Designing a minibinder for a Ciona nucleotide hydrolase

The starting design is a helical minibinder of 91 residues that rests mainly on its second and third helices against the target, oxidized purine nucleoside triphosphate hydrolase from Ciona.

Target sequence: MHRYVQCTLVQIFNDQKILLGMKKRGLGVGMWNGFGGKVEAGEDLKTAAARELKEESGLEVLTSNLMEVGLLLFEFVNSGVVLEANVFRAVEYKGVVTESEEMRPCWFDIKDIPYKDMWVDDVDWFPLMFKQKLFYGFMKFTEKNEMFSQELKVLENVEEF

Starting binder: MFSVNDDQREIVYELLKEIVKEAIKEGVTNKDELFDIGDEYLKDVDDKKVFQKAWGILDIASLIIAYKEENPDIDDDELLEEAITIIKGFL

This is the structural model for those sequences.
């Protein structure tokens, strides 16, 4: 039996830079990632994405400025959990980048993205995001958290989700 | 990337067991409260692989705590047993 957990993931851009956070606790601690977390009961996806971004980075984004990037499913086969990451990007924001208990943010030039210190799949879908291609991904991880399956598909519109 | 040896695995297991036991005793109801307990037990862990593995498993296990709200008939001993089973499945 699988439990599906809706999550958000927000990627913030400024010119030729992307904001990533060093994860300080929880799943993925010690790796760079975008900003996000679990969608709460009754909360729509863009509201959740903006809330988590503010909590983790200090940045404020209007939900109307969140642009859909794709959907990523992460299955950890031994847990019975599938994380559904609804991925957004934004280029307009307010506020000052601020370290939180969850994340230490840092700007990276797109050419210098630290893929070796990120989830193994990011190197495959980040280029699609840069080209503004909408995508769907489904990654499966062993009980030892090693990826053994990856499906990545470019979509023509969001309704194909 | 998150591979651990047998000695590291035992340390992860013991840390997570204590964290979950305390979380159940305290009656925590959300991830922030669980993670605050996690911080207390994990803040002094030097071994990077142990640190990362413990945090990852704790994050996944946090979904079991939410199950008490969805399954009000489950008692604390049953909840602990389920959490331990999940933890062992990731070790």
């Amino acid at each position: 039996m699988h439990r599906y957990v809706q999550c958000t993931l927000v990627q913030i851009f400024n010119d030729q830079k992307i904001l990533l956070g060093m994860k300080k606790r929880g799943l993925g601690v010690g790796m760079w990632n975008g900003f996000g977390g679990k969608v709460e009961a009754g909360e729509d996806l863009k509201t959740a994405a903006a809330r988590e971004l503010k909590e983790e980075s200090g940045l404020e984004v209007l939900t109307s400025n969140l642009m859909e990037v794709g959907l990523l499913l992460f299955e950890f086969v031994n847990s019975g959990v599938v994380l559904e990451a609804n991925v957004f990007r934004a280029v307009e924001y307010k506020g000052v980048v601020t370290e939180s208990e969850e994340m230490r943010p840092c700007w990276f030039d797109i050419k210098d993205i630290p893929y070796k210190d990120m989830w193994v799949d990011d190197v495959d879908w980040f280029p699609l995001m840069f080209k503004q291609k909408l995508f769907y991904g489904f990654m499966k991880f062993t009980e030892k958290n090693e990826m053994f399956s990856q499906e990545l598909k470019v979509l023509e519109n969001v309704e194909e989700f | 990337m998150f591979s651990v040896n047998d000695d590291q695995r035992e340390i992860v297991y013991e840390l997570l067991k204590e964290i979950v036991k305390e979380a159940i005793k305290e009656g925590v109801t959300n991830k922030d409260e669980l993670f605050d307990i996690g911080d207390e037990y994990l803040k002094d862990v030097d071994d990077k692989k142990v640190f990362q593995k413990a945090w990852g498993i704790l994050d996944i296990a946090s979904l079991i705590i939410a199950y008490k709200e969805e399954n009000p008939d489950i008692d604390d001993d049953e909840l602990l047993e389920e959490a331990i089973t999940i933890i062992k499945g990731f070790l």

Binder residues Phe35, Phe51, Gln52, Trp55 and Asp59 gather around the target loop from Arg25 to Val29, while the binder's Asp36 and Asp39 form salt bridges with target Arg25. From helix 4, binder Phe90 lies against target Phe76 and Ser79.

All structures and binding outcomes here come from computation, not experiment. Each step modifies the current lead, the best design so far, and residues belong to the binder unless marked as the target's.

Step 1. Q: Phe2, in the opening loop, rests on target Met31, and Phe90 on target Phe76 and Ser79. Is F2Y+F90L deleterious to binding?
A: No, it is predicted to be neutral, and the starting design stays. Tyr2 only grazes target Lys144, Leu90 keeps the old partners, and Leu63 gains contact with target Lys38. A smaller hydrophobic residue seems adequate at position 90.

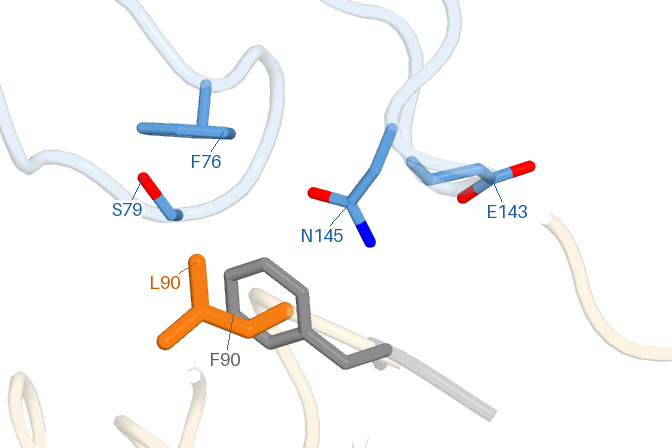
F90L beside target Phe76, Ser79, Glu143 and Asn145, with the old side chain gray, the new one orange and target residues blue. In every panel, a dashed line is a polar contact in that particular model; the text goes by what most predictions agree on, which may be fewer bonds.

Step 2. Q: Asp39 pairs with target Arg25, and Phe90 meets target Phe76 and Ser79. D39S+F90L: good idea or bad idea for binding?
A: Bad idea; predicted binding drops sharply, and the binder cannot be placed reliably. Since F90L is tolerated in step 1, suspicion falls on losing the Asp39 charge, at least in this design.

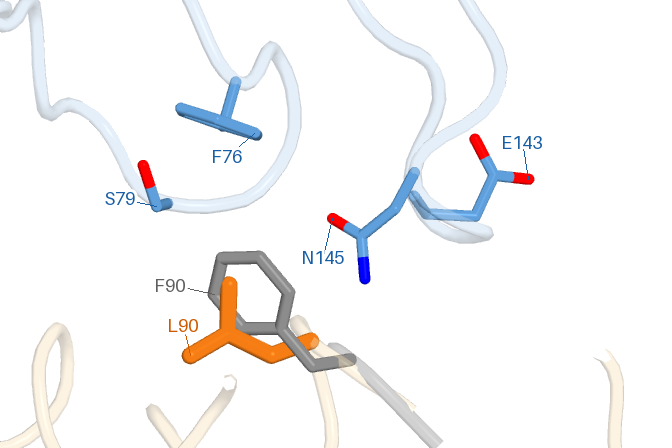
F90L, overlaid on the earlier design's pose, near target Phe76 and Ser79.

Step 3. Q: Phe35 in helix 2 covers target Arg25 and Gly26, while Ile60 in helix 3 skims target Leu27. Does F35V+I60L make a better or a worse binder?
A: A much worse one, by prediction, with no dependable bound arrangement. Valine may be too short to cover the loop as the ring does, though the replacements are not tested separately.

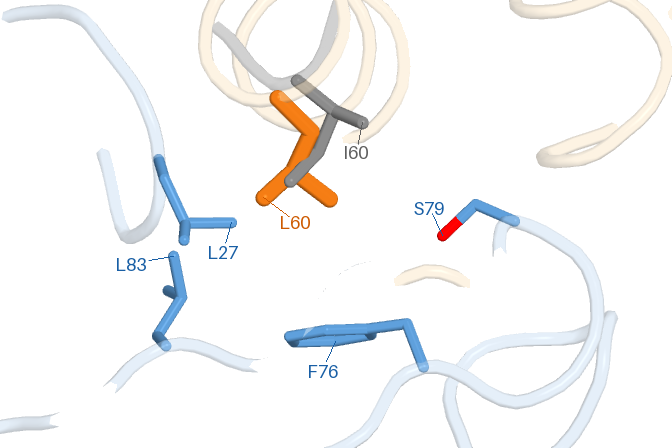
I60L with target Leu27, Phe76, Ser79 and Leu83.

Step 4. Q: In helix 3, Phe51 leans on target Val29 and Tyr67 just reaches target Arg3. Is F51Y+Y67E deleterious to binding?
A: No; it is predicted to be advantageous and becomes the current lead. Tyr51 stays on target Val29, Glu67 forms a salt bridge with target Arg3, and Leu63 meets target Lys38. The new charge pair is a plausible cause, but either replacement may contribute.

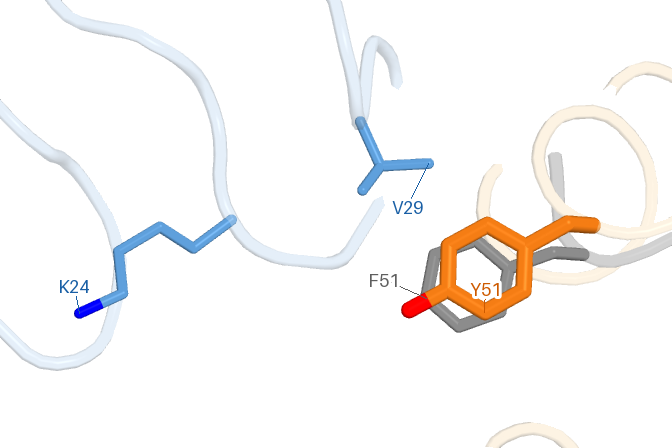
F51Y beside target Lys24 and Val29.

Step 5. Q: Ser3 lightly touches target Lys144 and Glu146, as Ile60 does target Val81 and Ser62 target Lys38. Is S3A+I60M+S62D a good idea or a bad one?
A: Neither, really. Modelled binding holds steady, so the current lead stays. Ala3 makes a backbone hydrogen bond with target Lys144, Met60 reaches target Leu83, and Asp62 pairs with target Lys38. Losses may offset these gains: Met1 leaves target Asn145, and Leu63 leaves target Val5 and Lys38.

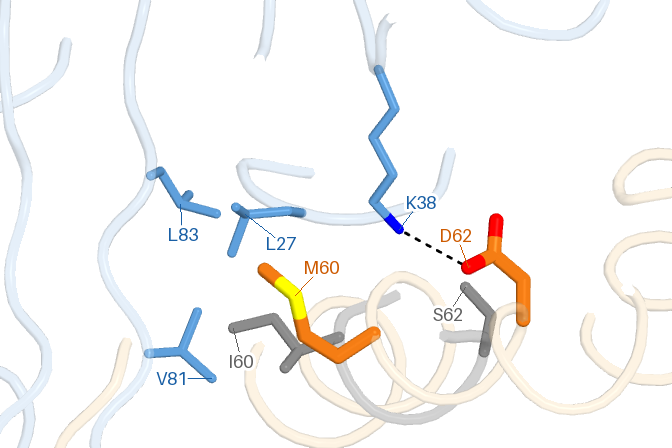
I60M+S62D with target Leu27, Lys38, Val81 and Leu83.

Step 6. Q: Phe35 lies on target Arg25 and Gly26. Phe90 sits against target Phe76, Ser79 and Val81, its backbone hydrogen-bonded to target Asn145. Would you judge F35W+F90S better or worse?
A: Far worse in predicted binding. Trp35 keeps its loop contacts, but Ser90 makes only glancing ones, and Asp36 loses its salt bridge with target Arg25. Serine probably leaves the hydrophobic patch uncovered, and the larger tryptophan may also disturb its neighbor.

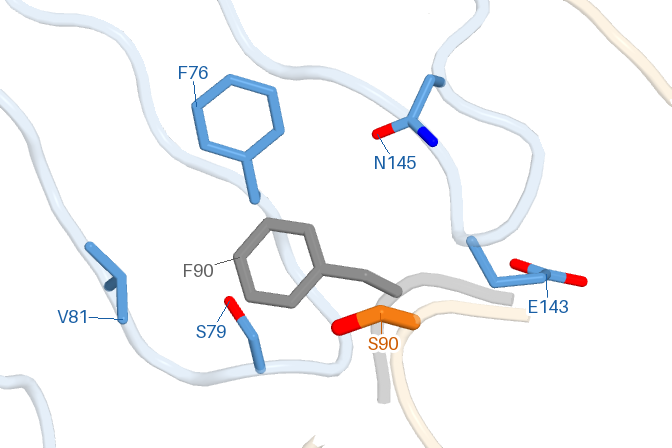
F90S with target Phe76, Ser79, Val81, Glu143 and Asn145.

Step 7. Q: Gly56 in helix 3 is in faint contact with target Gly26 and Leu27, and Lys88 in helix 4 with target Asn78. Is G56R+K88F deleterious?
A: Yes, it is predicted to be severely so, and no convincing complex emerges. Arginine may not fit where glycine lets the helix approach the target loop, although K88F could share the blame.

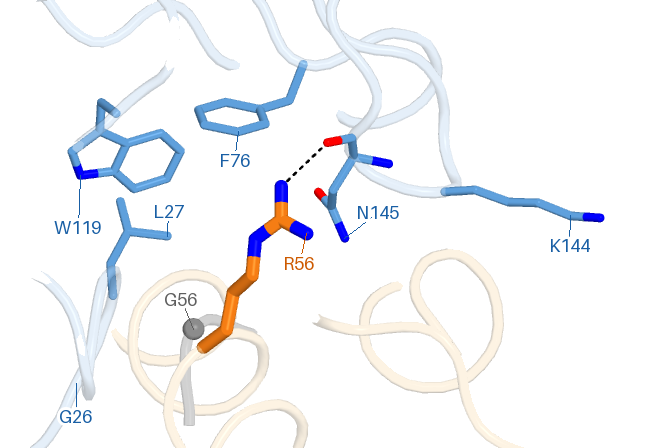
G56R near target Gly26, Leu27, Phe76 and Trp119.

Step 8. Q: Phe2 rests on target Met31, Ser3 brushes target Lys144 and Glu146, and Gln52 lies against target Val29, hydrogen-bonding to its backbone. F2L+S3E+Q52L: good idea or bad?
A: Bad idea; computed binding falls steeply, and the binder's position becomes uncertain. Leucine's side chain cannot make glutamine's hydrogen bond, which is one possible cause among these simultaneous changes.

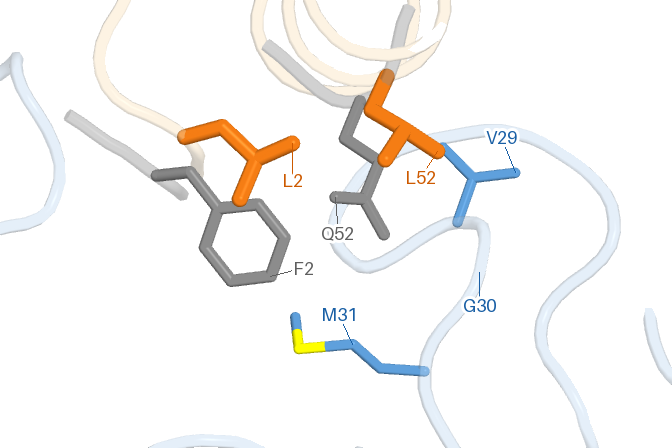
Q52L+F2L beside target Val29, Gly30 and Met31.

Step 9. Q: Glu67 pairs with target Arg3, Lys88 grazes target Asn78, and Phe90 covers target Phe76, Ser79 and Val81. Does E67A+K88M+F90D give a better or a worse binder?
A: A far worse binder is predicted. Ala67 and Met88 have no lasting partners, and Asp90 only skirts the surface. Losing both a salt bridge and hydrophobic packing probably outweighs new contacts from Lys53 to target Glu143 and from Ile60 to target Val81.

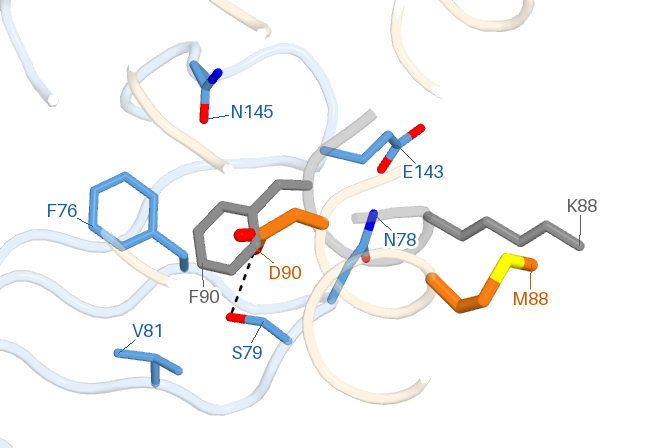
F90D+K88M near target Phe76, Asn78, Ser79 and Val81.

Step 10. Q: In helix 2, Lys31 sits near target Lys38 and Asp32 near target Glu102, each facing a like charge. Ser62 just reaches target Lys38. Is K31E+D32K+S62D deleterious?
A: No; it is computed to be advantageous, and all three replacements join the current lead. Glu31 and Asp62 form salt bridges with target Lys38, and Lys32 with target Glu101. Better charge matching likely helps, even though Glu31 is near target Glu102, Lys32 is near target Arg25, and Phe90 loses its hydrogen bond to target Asn145.

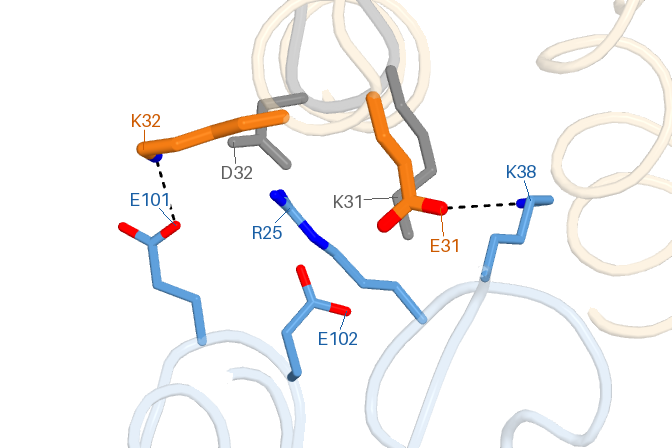
D32K+K31E with target Arg25, Lys38, Glu101 and Glu102.

Step 11. Q: Glu18 in helix 1 has no regular target partner, Asp39 pairs with target Arg25, and Ile86 in helix 4 skims target Arg3, Ser79 and Val81. E18D+D39S+I86L: good idea or bad?
A: Neither. Predicted binding holds steady, and nothing is carried forward. Ser39 hydrogen-bonds to target Arg25, Leu86 grazes target Arg3, and Asp18 stays unengaged. The contrast with step 2 may reflect the added salt bridges or the retained Phe90.

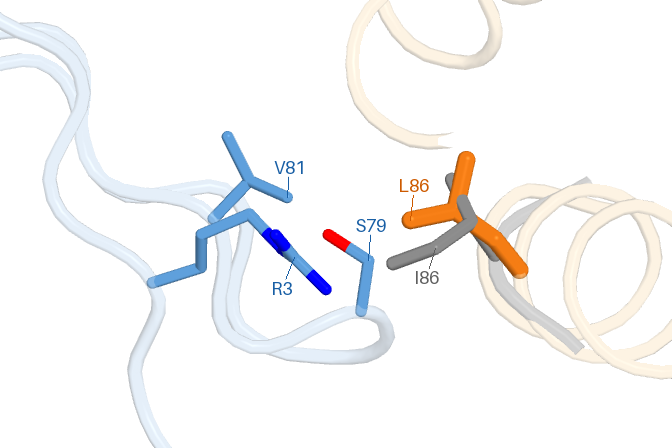
I86L beside target Arg3, Ser79 and Val81.

Step 12. Q: Neither Glu14 in helix 1 nor Ile74 in a loop touches the target consistently. Is the binder better or worse with E14N+I74L?
A: Neither; its predicted binding stays comparable, and the current lead remains. The new residues also lack steady contacts, which probably explains the result.

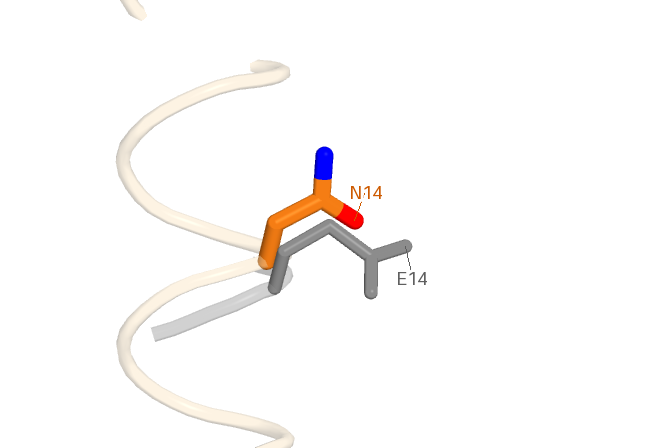
E14N, with no target residue close enough to draw.

Step 13. Q: Ser3 brushes target Lys144, Ile60 now rests on target Leu83, and Glu78 in helix 4 has no stable target contact. Is S3A+I60M+E78D deleterious?
A: Yes, deleterious, according to the prediction. Ala3 and Asp78 change little in their contacts, Met60 adds target Leu27, and Gly89 gains a backbone hydrogen bond with target Ser79. However, Glu67 parts from target Arg3 and Leu63 from target Lys38, which may cost more.

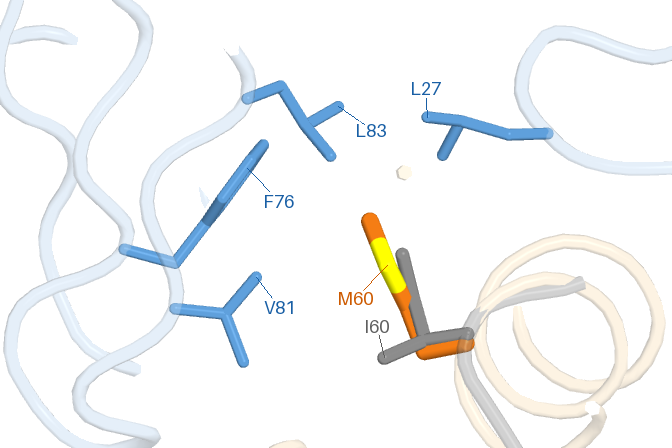
I60M with target Leu27, Phe76, Val81 and Leu83.

Step 14. Q: Start again with Ser3 near target Lys144 and Ile60 on target Leu83. S3A+I60M by itself: good idea or bad?
A: Bad idea; expected binding drops, so the decline does not require E78D. Ala3 meets target Glu146 and Met60 spans target Leu27 and Leu83, but the same Glu67 and Leu63 contacts disappear. In this lead, the pair may shift helix 3.

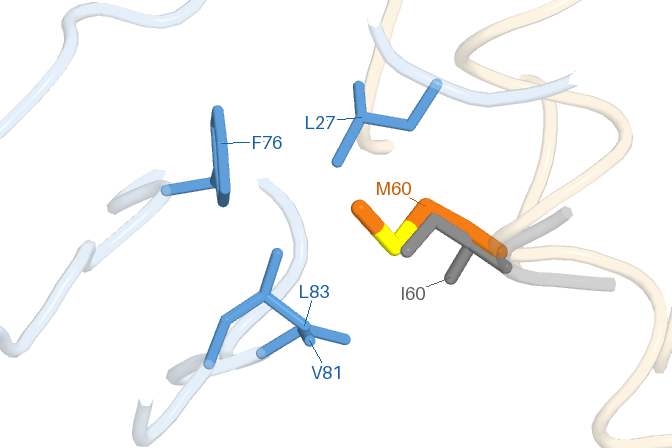
I60M among target Leu27, Phe76, Val81 and Leu83.

Step 15. Q: Met1 lies on target Leu27, and Asp39 pairs with target Arg25. Would M1Y+D39Y make a better or a worse binder?
A: A worse binder, as modelled. Tyr1 finds target Trp119 and Ile60 gains contacts, but Tyr39 holds no target partner and Asp62 loses its salt bridge with target Lys38. The lost charge pairs probably outweigh the new packing.

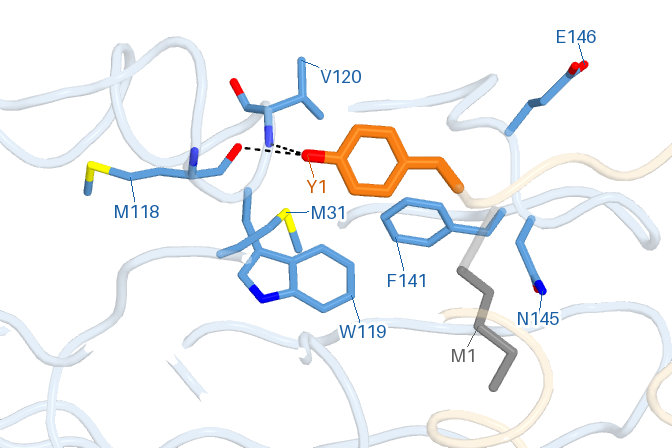
M1Y near target Met31, Met118, Trp119 and Phe141.

Step 16. Q: Ile60 rests on target Leu83, Ile64 further along helix 3 grazes target Arg3, and Ile84 in helix 4 lacks a steady target contact. Is I60M+I64V+I84L deleterious?
A: No, it is predicted to be neutral, and it is not kept. Met60 again spans target Leu27 and Leu83, while Val64 and Leu84 behave like their predecessors. The Glu67 salt bridge survives, suggesting that methionine's effect depends on the accompanying replacements.

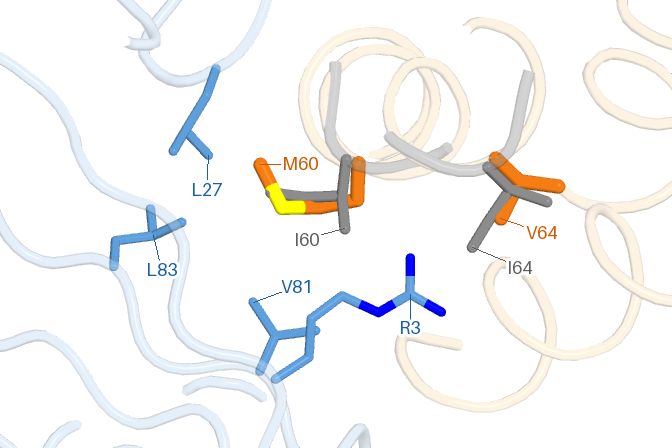
I60M+I64V with target Arg3, Leu27, Val81 and Leu83.

The best design overall is the lead from step 10. It carries K31E+D32K+F51Y+S62D+Y67E and is predicted to bind far better than the start.

Final binder: MFSVNDDQREIVYELLKEIVKEAIKEGVTNEKELFDIGDEYLKDVDDKKVYQKAWGILDIADLIIAEKEENPDIDDDELLEEAITIIKGFL

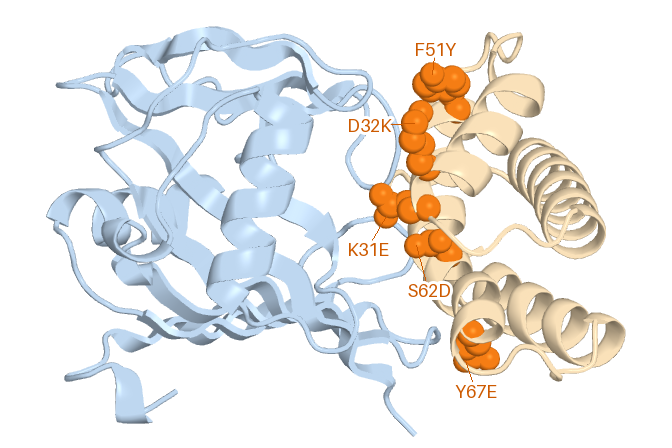
The final complex, with the target pale blue, the binder pale orange and side chains that differ from the start as orange spheres.

For this target, the predictions favor close packing surrounded by matched charges. Aromatic residues at binder positions 35, 51 and 55 cover the target's Arg25 to Val29 loop, while Gln52 and Asp59 hydrogen-bond to its backbone. Hydrophobic residues at 60, 63 and 90 meet the target's strands at Leu83, Val5 and Phe76, respectively. Acids suit positions 36 and 39 opposite target Arg25, 31, 59 and 62 opposite target Lys38, and 67 and 82 opposite target Arg3, with lysine at 32 facing target Glu101.

Because replacements come in groups, the warnings are inferences. The predictions argue against a polar residue at 90, a small one at 35, a bulky one at 56 and loss of the hydrogen bond at 52. They also disfavor extra packing that comes at the expense of salt bridges to the target's Arg3, Arg25 or Lys38.